# Substitutions in a nanobody designed against a Paenibacillus immunity 53 family protein

Target sequence: MLSLQNNVSKKEVDTLDTLKWLQTWYEQNCNGDWEHSNGVKIETVDNPGWYVEINLVETKLEYKCFDLKEIEKDEQNWYYCKVEDGVFHGAGGAGNLEEILICFKQWATEE

Starting nanobody (VHH) sequence: QVQLVESGGGLVQAGGSLRLSCAASGRTLSRYFIGWFRQAQGKEREFVATISWSDGTTYYTNSVKGRFTISRDDATNTVYLQMNSLKPEDTAIYYCAAAHTAIEPLLGKVKAYDYWGQGTQVTVSS

Folding the sequences together gives this model.
């Protein structure tokens, strides 16, 4: 119904979609057991910025290949994403949380 | 986005010294550990030492502690590995490598390092 907002940029729409997608992804992996040892961690770090950790063990993503993604626009505007040992790791500048989450969603949903 | 070029390798007699250099270029080096791995013929690449660009924190593998010293020079964006009391078992290709600080717990592992130099040969003769 609200898909026709002329003033909303594609990035803003993608971000809203990404957060709801992440919530659904998390909910779909909850089975009474997985969520006790796994999940999503989003936290601030004092350099300043964000760290995102998403456990992939026993999900459909556990063995999916991830090509390193590292974007550096400037000292304050950057992000880094890597999958290692069944964990998605994201880091970024203080304004780059959404890019990290979009990176995860895009990777998780590509064929 | 990080480029690394090693130099300083060569032939040296046992008990001698060499200093390896790794010239680093790229944006925001302060987000990286830069360090050294080595690979002897027929063996896997193994961790030697690494240093944090931002605060100077260092890590060494046990076999080189007391003999090797890693350092950095902010003015030239260069990491050095001073190797003293060299032994024939130190013979290897030495690689400079960079790892993002986001994965610090994995710094002794090859997989943690996303950027690599071409390597420089160190040969220690008896």
């Amino acid at each position: 119904m609200l898909s026709l907002q002329n003033n909303v940029s594609k990035k803003e729409v993608d971000t809203l979609d990404t957060l709801k997608w992440l919530q659904t992804w998390y909910e779909q992996n909850c089975n009474g057991d997985w969520e006790h040892s796994n999940g999503v961690k989003i936290e601030t770090v004092d350099n300043p910025g964000w760290y995102v950790e998403i456990n992939l063990v026993e999900t459909k993503l556990e063995y999916k290949c991830f090509d390193l993604k590292e974007i550096e626009k400037d000292e304050q505007n950057w992000y880094y994403c890597k999958v290692e040992d069944g964990v998605f790791h994201g880091a970024g500048g203080a304004g780059n949380l959404e890019e990290i989450l979009i990176c995860f969603k895009q990777w998780a949903t590509e064929e | 986005q990080v480029q690394l070029v090693e130099s300083g390798g060569g032939l040296v007699q046992a008990g001698g010294s060499l200093r390896l250099s790794c010239a680093a270029s790229g944006r925001t080096l302060s987000r990286y550990f830069i360090g050294w791995f080595r690979q002897a013929q027929g063996k896997e690449r193994e961790f030697v030492a690494t240093i944090s660009w931002s605060d100077g924190t260092t890590y060494y593998t046990n076999s080189v502690k007391g003999r090797f010293t890693i350092s950095r020079d902010d003015a030239t964006n260069t990491v050095y590995l001073q190797m003293n009391s060299l032994k024939p078992e130190d013979t290897a290709i030495y690689y400079c490598a960079a790892a993002h600080t986001a994965i610090e717990p994995l710094l002794g592992k090859v997989k943690a390092y996303d950027y690599w130099g071409q390597g420089t040969q160190v040969t220690v003769s008896s």

The target is an immunity 53 family protein from Paenibacillus, or possibly one domain of it. The site spans strands and adjoining loops, mixing acidic residues such as E53, E70, E72, E84 and D85 with the rings of W78, Y80 and H89 and the basic K41 and K82. Numbering is sequential along each chain, without an antibody scheme. All structures and binding effects here are computed, and none is measured.

## Design 1: I103L

I103L moves a side-chain branch in the binder's CDR3. The starting design has no reliable placement on the target, so I103 has no assignable contacts. The predicted effect on affinity is detrimental. The variant also lacks a reliable placement, leaving no contacts to explain the result, and I103 stays.

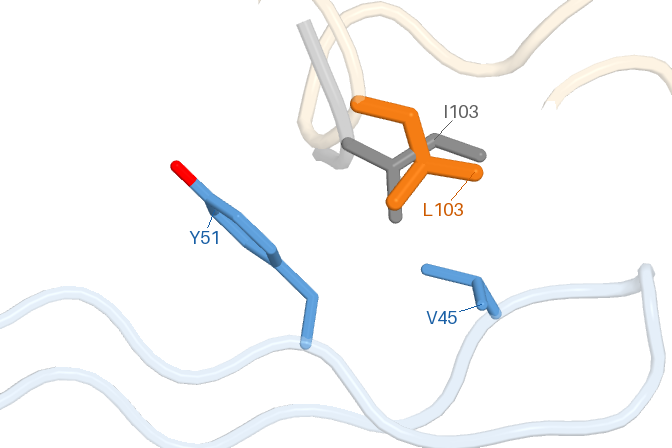
I103L near target V45 and Y51, with the old binder laid onto the new pose, the old side chain gray, the new one orange and target residues blue. Only one of the repeated predictions is pictured each time, with dashes for its possible hydrogen bonds; the text counts only contacts that most of the models share.

## Design 2: Y32N

Y32N exchanges a CDR1 aromatic ring, whose contacts are likewise undefined, for a small amide. Following this substitution, the nanobody is predicted to bind more weakly. Its position remains uncertain, so the cause is unclear, and the starting design stands.

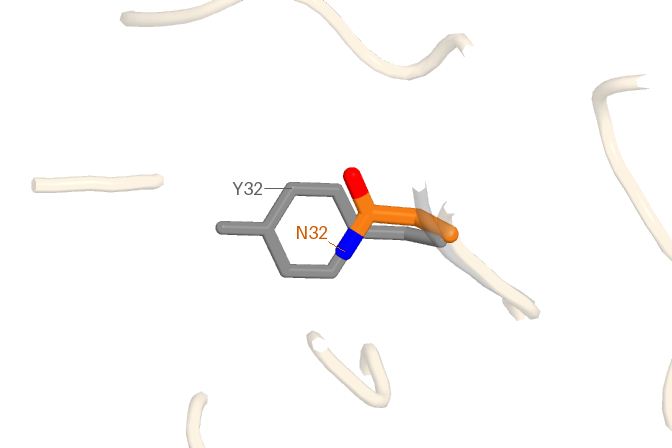
Y32N, with the old binder laid onto the new pose and no target residue close enough to draw.

## Design 3: P105K

P105K replaces a CDR3 proline, also without assignable contacts, with a flexible, positive lysine. The substitution is predicted to strengthen binding and is carried forward. The binder now adopts a defined pose, with K105 near target K41. That pairing of like charges cannot explain the gain; attraction to nearby target E53, or release of proline's backbone constraint, may outweigh it.

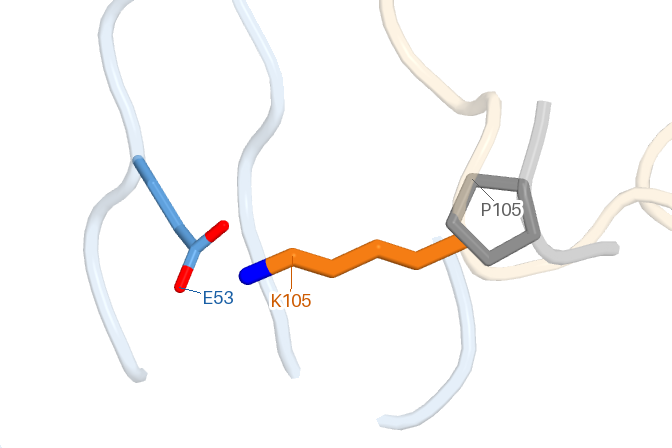
P105K beside target E53.

## Design 4: K111D

K111D reverses the charge of a CDR3 residue that rests against target E84 and makes a backbone hydrogen bond to target K82. Essentially no effect on affinity is expected, and K111 stays. D111 preserves the hydrogen bond while placing negative charge near E84, suggesting that the backbone matters more here than the charge.

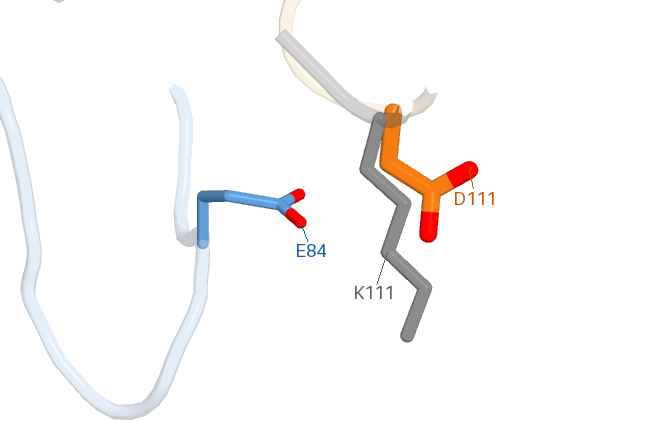
K111D beside target E84.

## Design 5: Y32R

Y32R puts arginine in place of the CDR1 tyrosine, which now hydrogen-bonds to target E70. With this change, predicted binding is far weaker than for the best design so far. The defined pose disappears, and Y32 stays. Although arginine could in principle pair with E70, the position appears to favor tyrosine's rigid ring and hydroxyl.

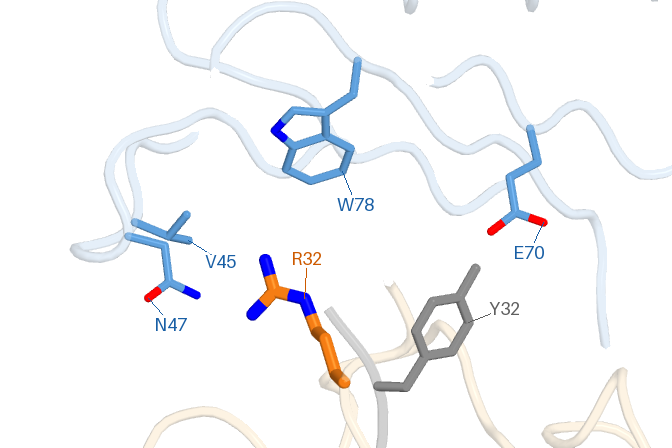
Y32R near target V45, N47, E70 and W78, with the variant laid onto the earlier design's pose.

## Design 6: K109R

K109R conserves the charge of a CDR3 lysine that forms a salt bridge with target D85. The substitution is predicted to leave binding about unchanged and is not adopted. R109 makes no persistent target contact, while binder R31 gains packing against target E72. The D85 bridge may be dispensable, or the new packing may offset its loss.

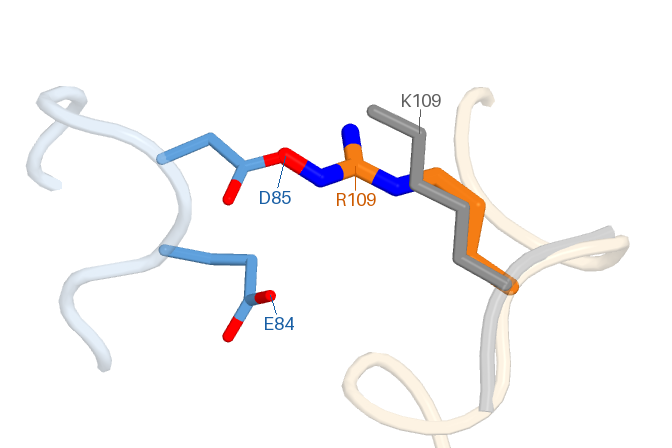
K109R beside target E84 and D85.

## Design 7: I103A

I103A trims the CDR3 isoleucine lying against target H89 to a methyl group. The computed effect on affinity is unfavorable, so I103 stays. A103 has no lasting contact with the target, and binder R27 and T28 lose their contacts with target E72. Alanine is probably too short to reach H89, and its effect seems to extend to CDR1.

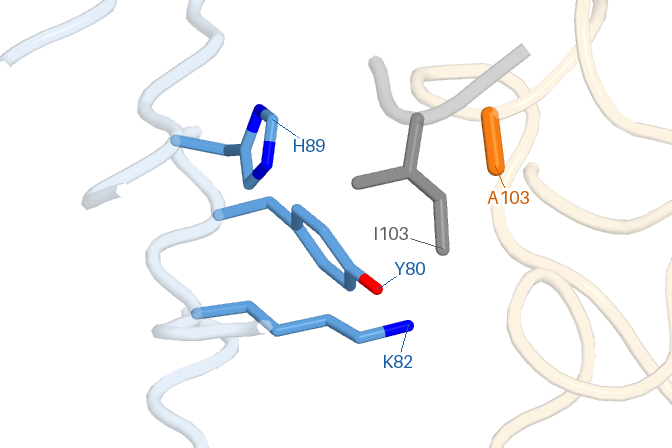
I103A beside target Y80, K82 and H89.

## Design 8: R31K

R31K exchanges one positive CDR1 side chain for another. On the target, R31 forms a salt bridge with E72, hydrogen-bonds to the E75 backbone and lies against W78. After the exchange, the nanobody is expected to bind far more weakly, and R31 stays. The variant cannot be placed reliably. Charge alone appears insufficient, perhaps because lysine lacks arginine's flat guanidinium group, which can stack and donate hydrogen bonds in several directions.

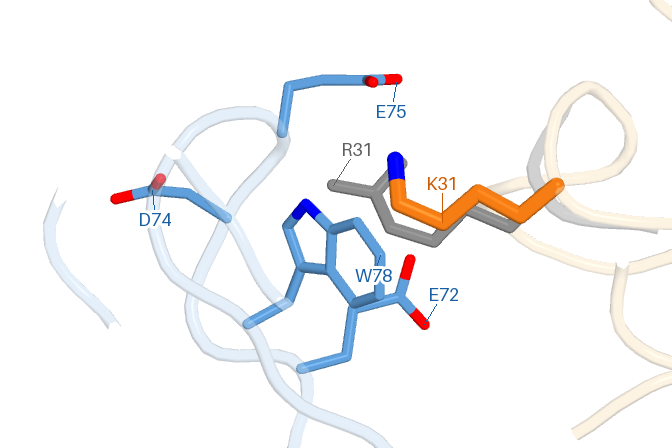
R31K beside target E72, D74, E75 and W78.

## Design 9: R31H

R31H places a short ring where arginine engages target E72, E75 and W78. The substitution is predicted to weaken binding and is set aside. H31 still touches W78 but loses the polar contacts, while binder D114 gains packing against target K82. Retaining the W78 contact may be why histidine costs less than lysine.

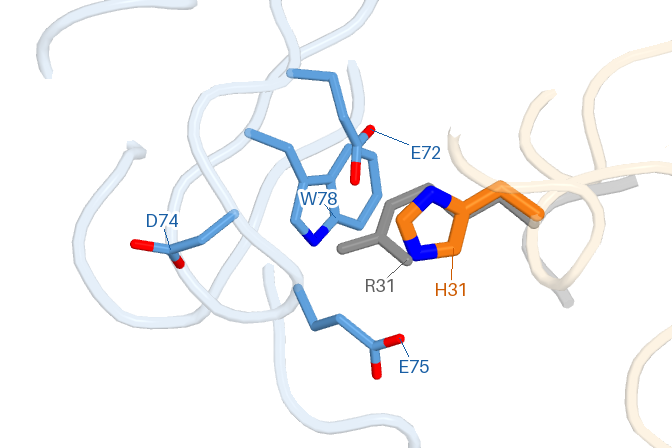
R31H beside target E72, D74, E75 and W78.

## Design 10: I103L

I103L is now made in the binder carrying P105K, where I103 rests against target H89. The predicted effect on affinity is beneficial, making P105K + I103L the best design so far. L103 touches target K82 as well as H89, although binder R27 loses its packing against target E72 and binder A112 its backbone hydrogen bond to K82. Leucine branches farther from the backbone and may better reach the aliphatic stem of K82. The opposite outcome in design 1 suggests that this benefit depends on the pose that accompanies K105.

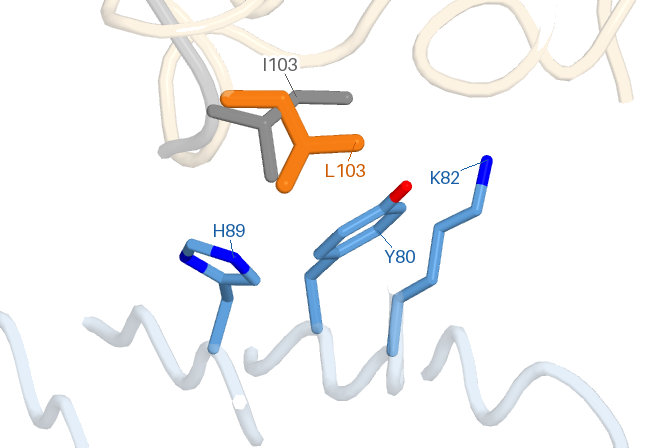
I103L beside target Y80, K82 and H89.

## Design 11: K111Y

K111Y introduces a bulky ring where the CDR3 lysine touches target E84 and makes a backbone hydrogen bond to target K82. Following this substitution, modelled binding is weaker, and K111 stays. Y111 keeps those contacts and adds packing and a hydrogen bond with target D85, but binder K109 loses its salt bridge to D85. Since K109R loses that bridge at no clear cost, crowding by the ring may also contribute.

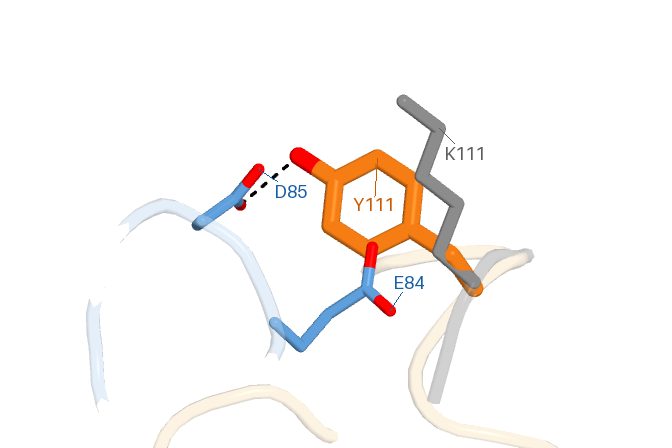
K111Y beside target E84 and D85.

## Design 12: H100R

H100R replaces the CDR3 histidine seated against target W78 and Y80 with a longer, positive side chain. The substitution is predicted to weaken binding greatly, and H100 stays. R100 forms salt bridges with target E70 and E72 and still touches Y80, but leaves W78. Binder R31 and Y115 gain packing, while binder D114 comes near the like-charged E70. Binder A102, K105 and L106 lose contacts with target Y80, E53 and E84, respectively. The new salt bridges apparently cannot compensate for an unseated CDR3.

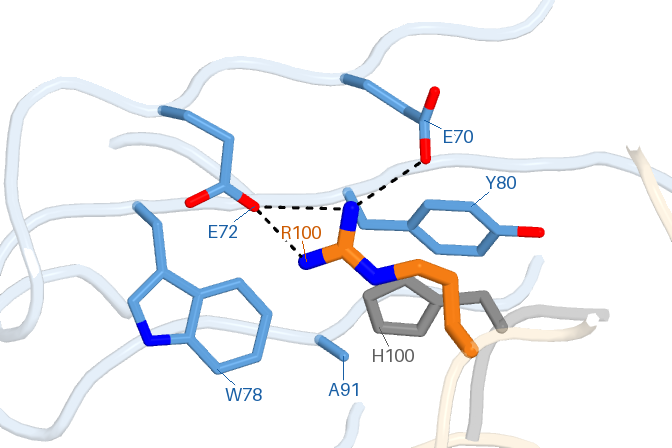
H100R beside target E70, E72, W78, Y80 and A91.

## Design 13: L103H

L103H puts a polar ring where the CDR3 leucine meets target K82 and H89. The expected effect on affinity is strongly detrimental, and L103 stays. H103 lies against target Y80 and H89 and hydrogen-bonds to Y80, but gives up K82. Despite added packing by binder Y32, D114 and Y115, K105 parts from target K41 and E53, and L106 from target E84. The ring probably seats the neighboring loop less well than leucine does.

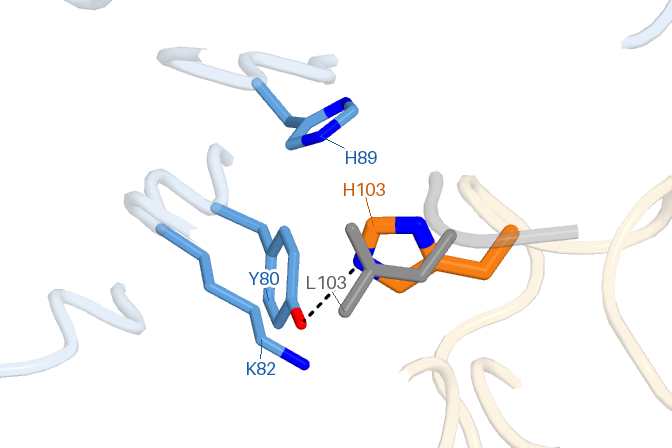
L103H beside target Y80, K82 and H89.

## Design 14: L103P

L103P replaces the same leucine, in contact with target K82 and H89, with a backbone-constraining proline. The resulting nanobody is predicted to bind more weakly and is not kept. The pose shifts: P103 meets target V45 and Y51, and binder S54 and T101 reach target N47 and V45, respectively. Binder A102, K105 and L106 lose their contacts with target Y80, E53 and E84. Proline likely reshapes CDR3 toward a less favorable fit.

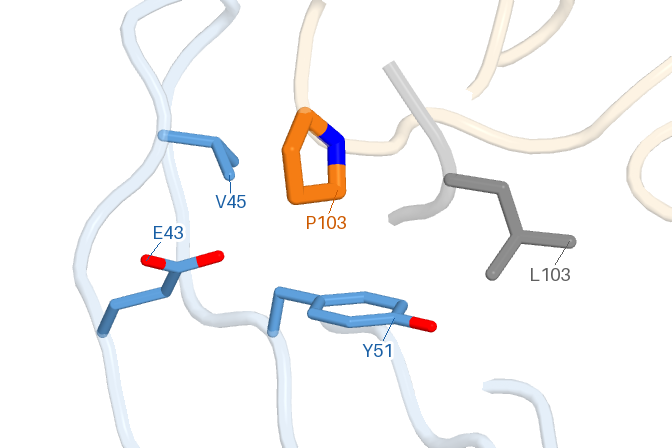
L103P near target E43, V45 and Y51, with the old binder laid onto the new pose.

## Design 15: L103W

L103W places a large indole at leucine's contact with target K82 and H89. The substitution is predicted to weaken binding sharply, and L103 stays. No dependable pose remains, so contacts offer no direct explanation, but tryptophan may be too large for the space.

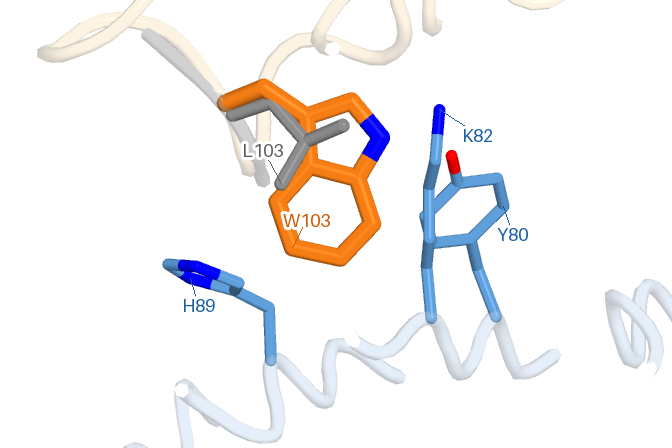
L103W near target Y80, K82 and H89, with the variant laid onto the earlier design's pose.

## Design 16: K111G

K111G removes the side chain from the CDR3 residue that touches target E84 and makes a backbone hydrogen bond to target K82. The predicted effect on affinity is beneficial, and the substitution is kept. G111 retains the hydrogen bond and gives up the E84 contact, so no new contact explains the gain. With aspartate neutral and tyrosine unfavorable here, reduced bulk or greater backbone freedom may help the loop settle.

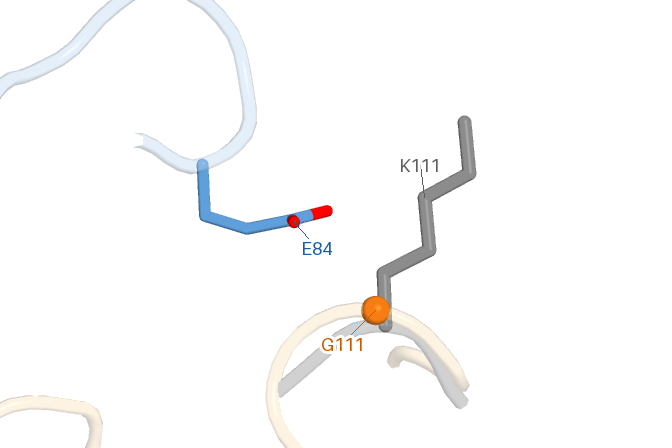
K111G beside target E84.

## What the predictions favor at this target

The best design overall is I103L + P105K + K111G. It has a confidently modelled interface and is predicted to bind far better than the starting design.

Final sequence: QVQLVESGGGLVQAGGSLRLSCAASGRTLSRYFIGWFRQAQGKEREFVATISWSDGTTYYTNSVKGRFTISRDDATNTVYLQMNSLKPEDTAIYYCAAAHTALEKLLGKVGAYDYWGQGTQVTVSS

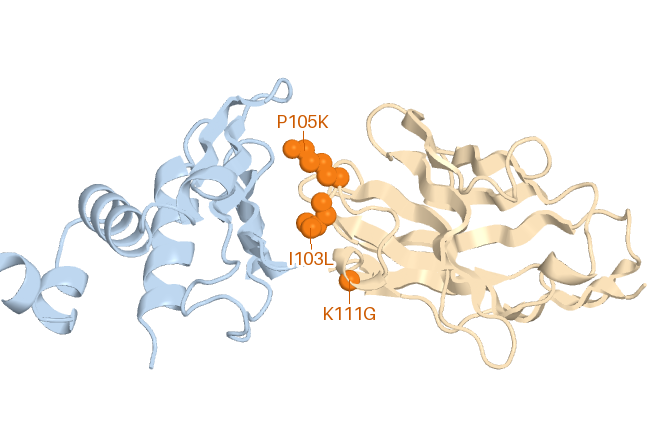
The whole final complex, with the target pale blue, the binder pale orange and the side chains that differ from the start as orange spheres.

The predictions favor a CDR3 fitted closely to the target's strands. Binder H100 and A102 cover the aromatic patch of target W78 and Y80, and L103 sits among target Y80, K82, E84 and H89. Position 103 favors a medium-sized aliphatic side chain, with leucine preferred once K105 is present; alanine, proline, histidine and tryptophan all fare worse. Lysine is favored over proline at 105, where it forms a salt bridge with target E53. Position 111 contributes through its backbone and does best as glycine, while 109 accepts lysine or arginine. Binder L106, D114 and Y115 also contact the target, but their preferences are untested.

In CDR1, the predictions favor arginine at 31, spanning target E72, E75 and W78, and tyrosine at 32, hydrogen-bonded to target E70. They argue against choosing residues by charge alone: despite the acidic surroundings, lysine at 31 and arginine at 32 or 100 are all strongly disfavored. They also disfavor new polar contacts that come at the expense of CDR3's existing fit.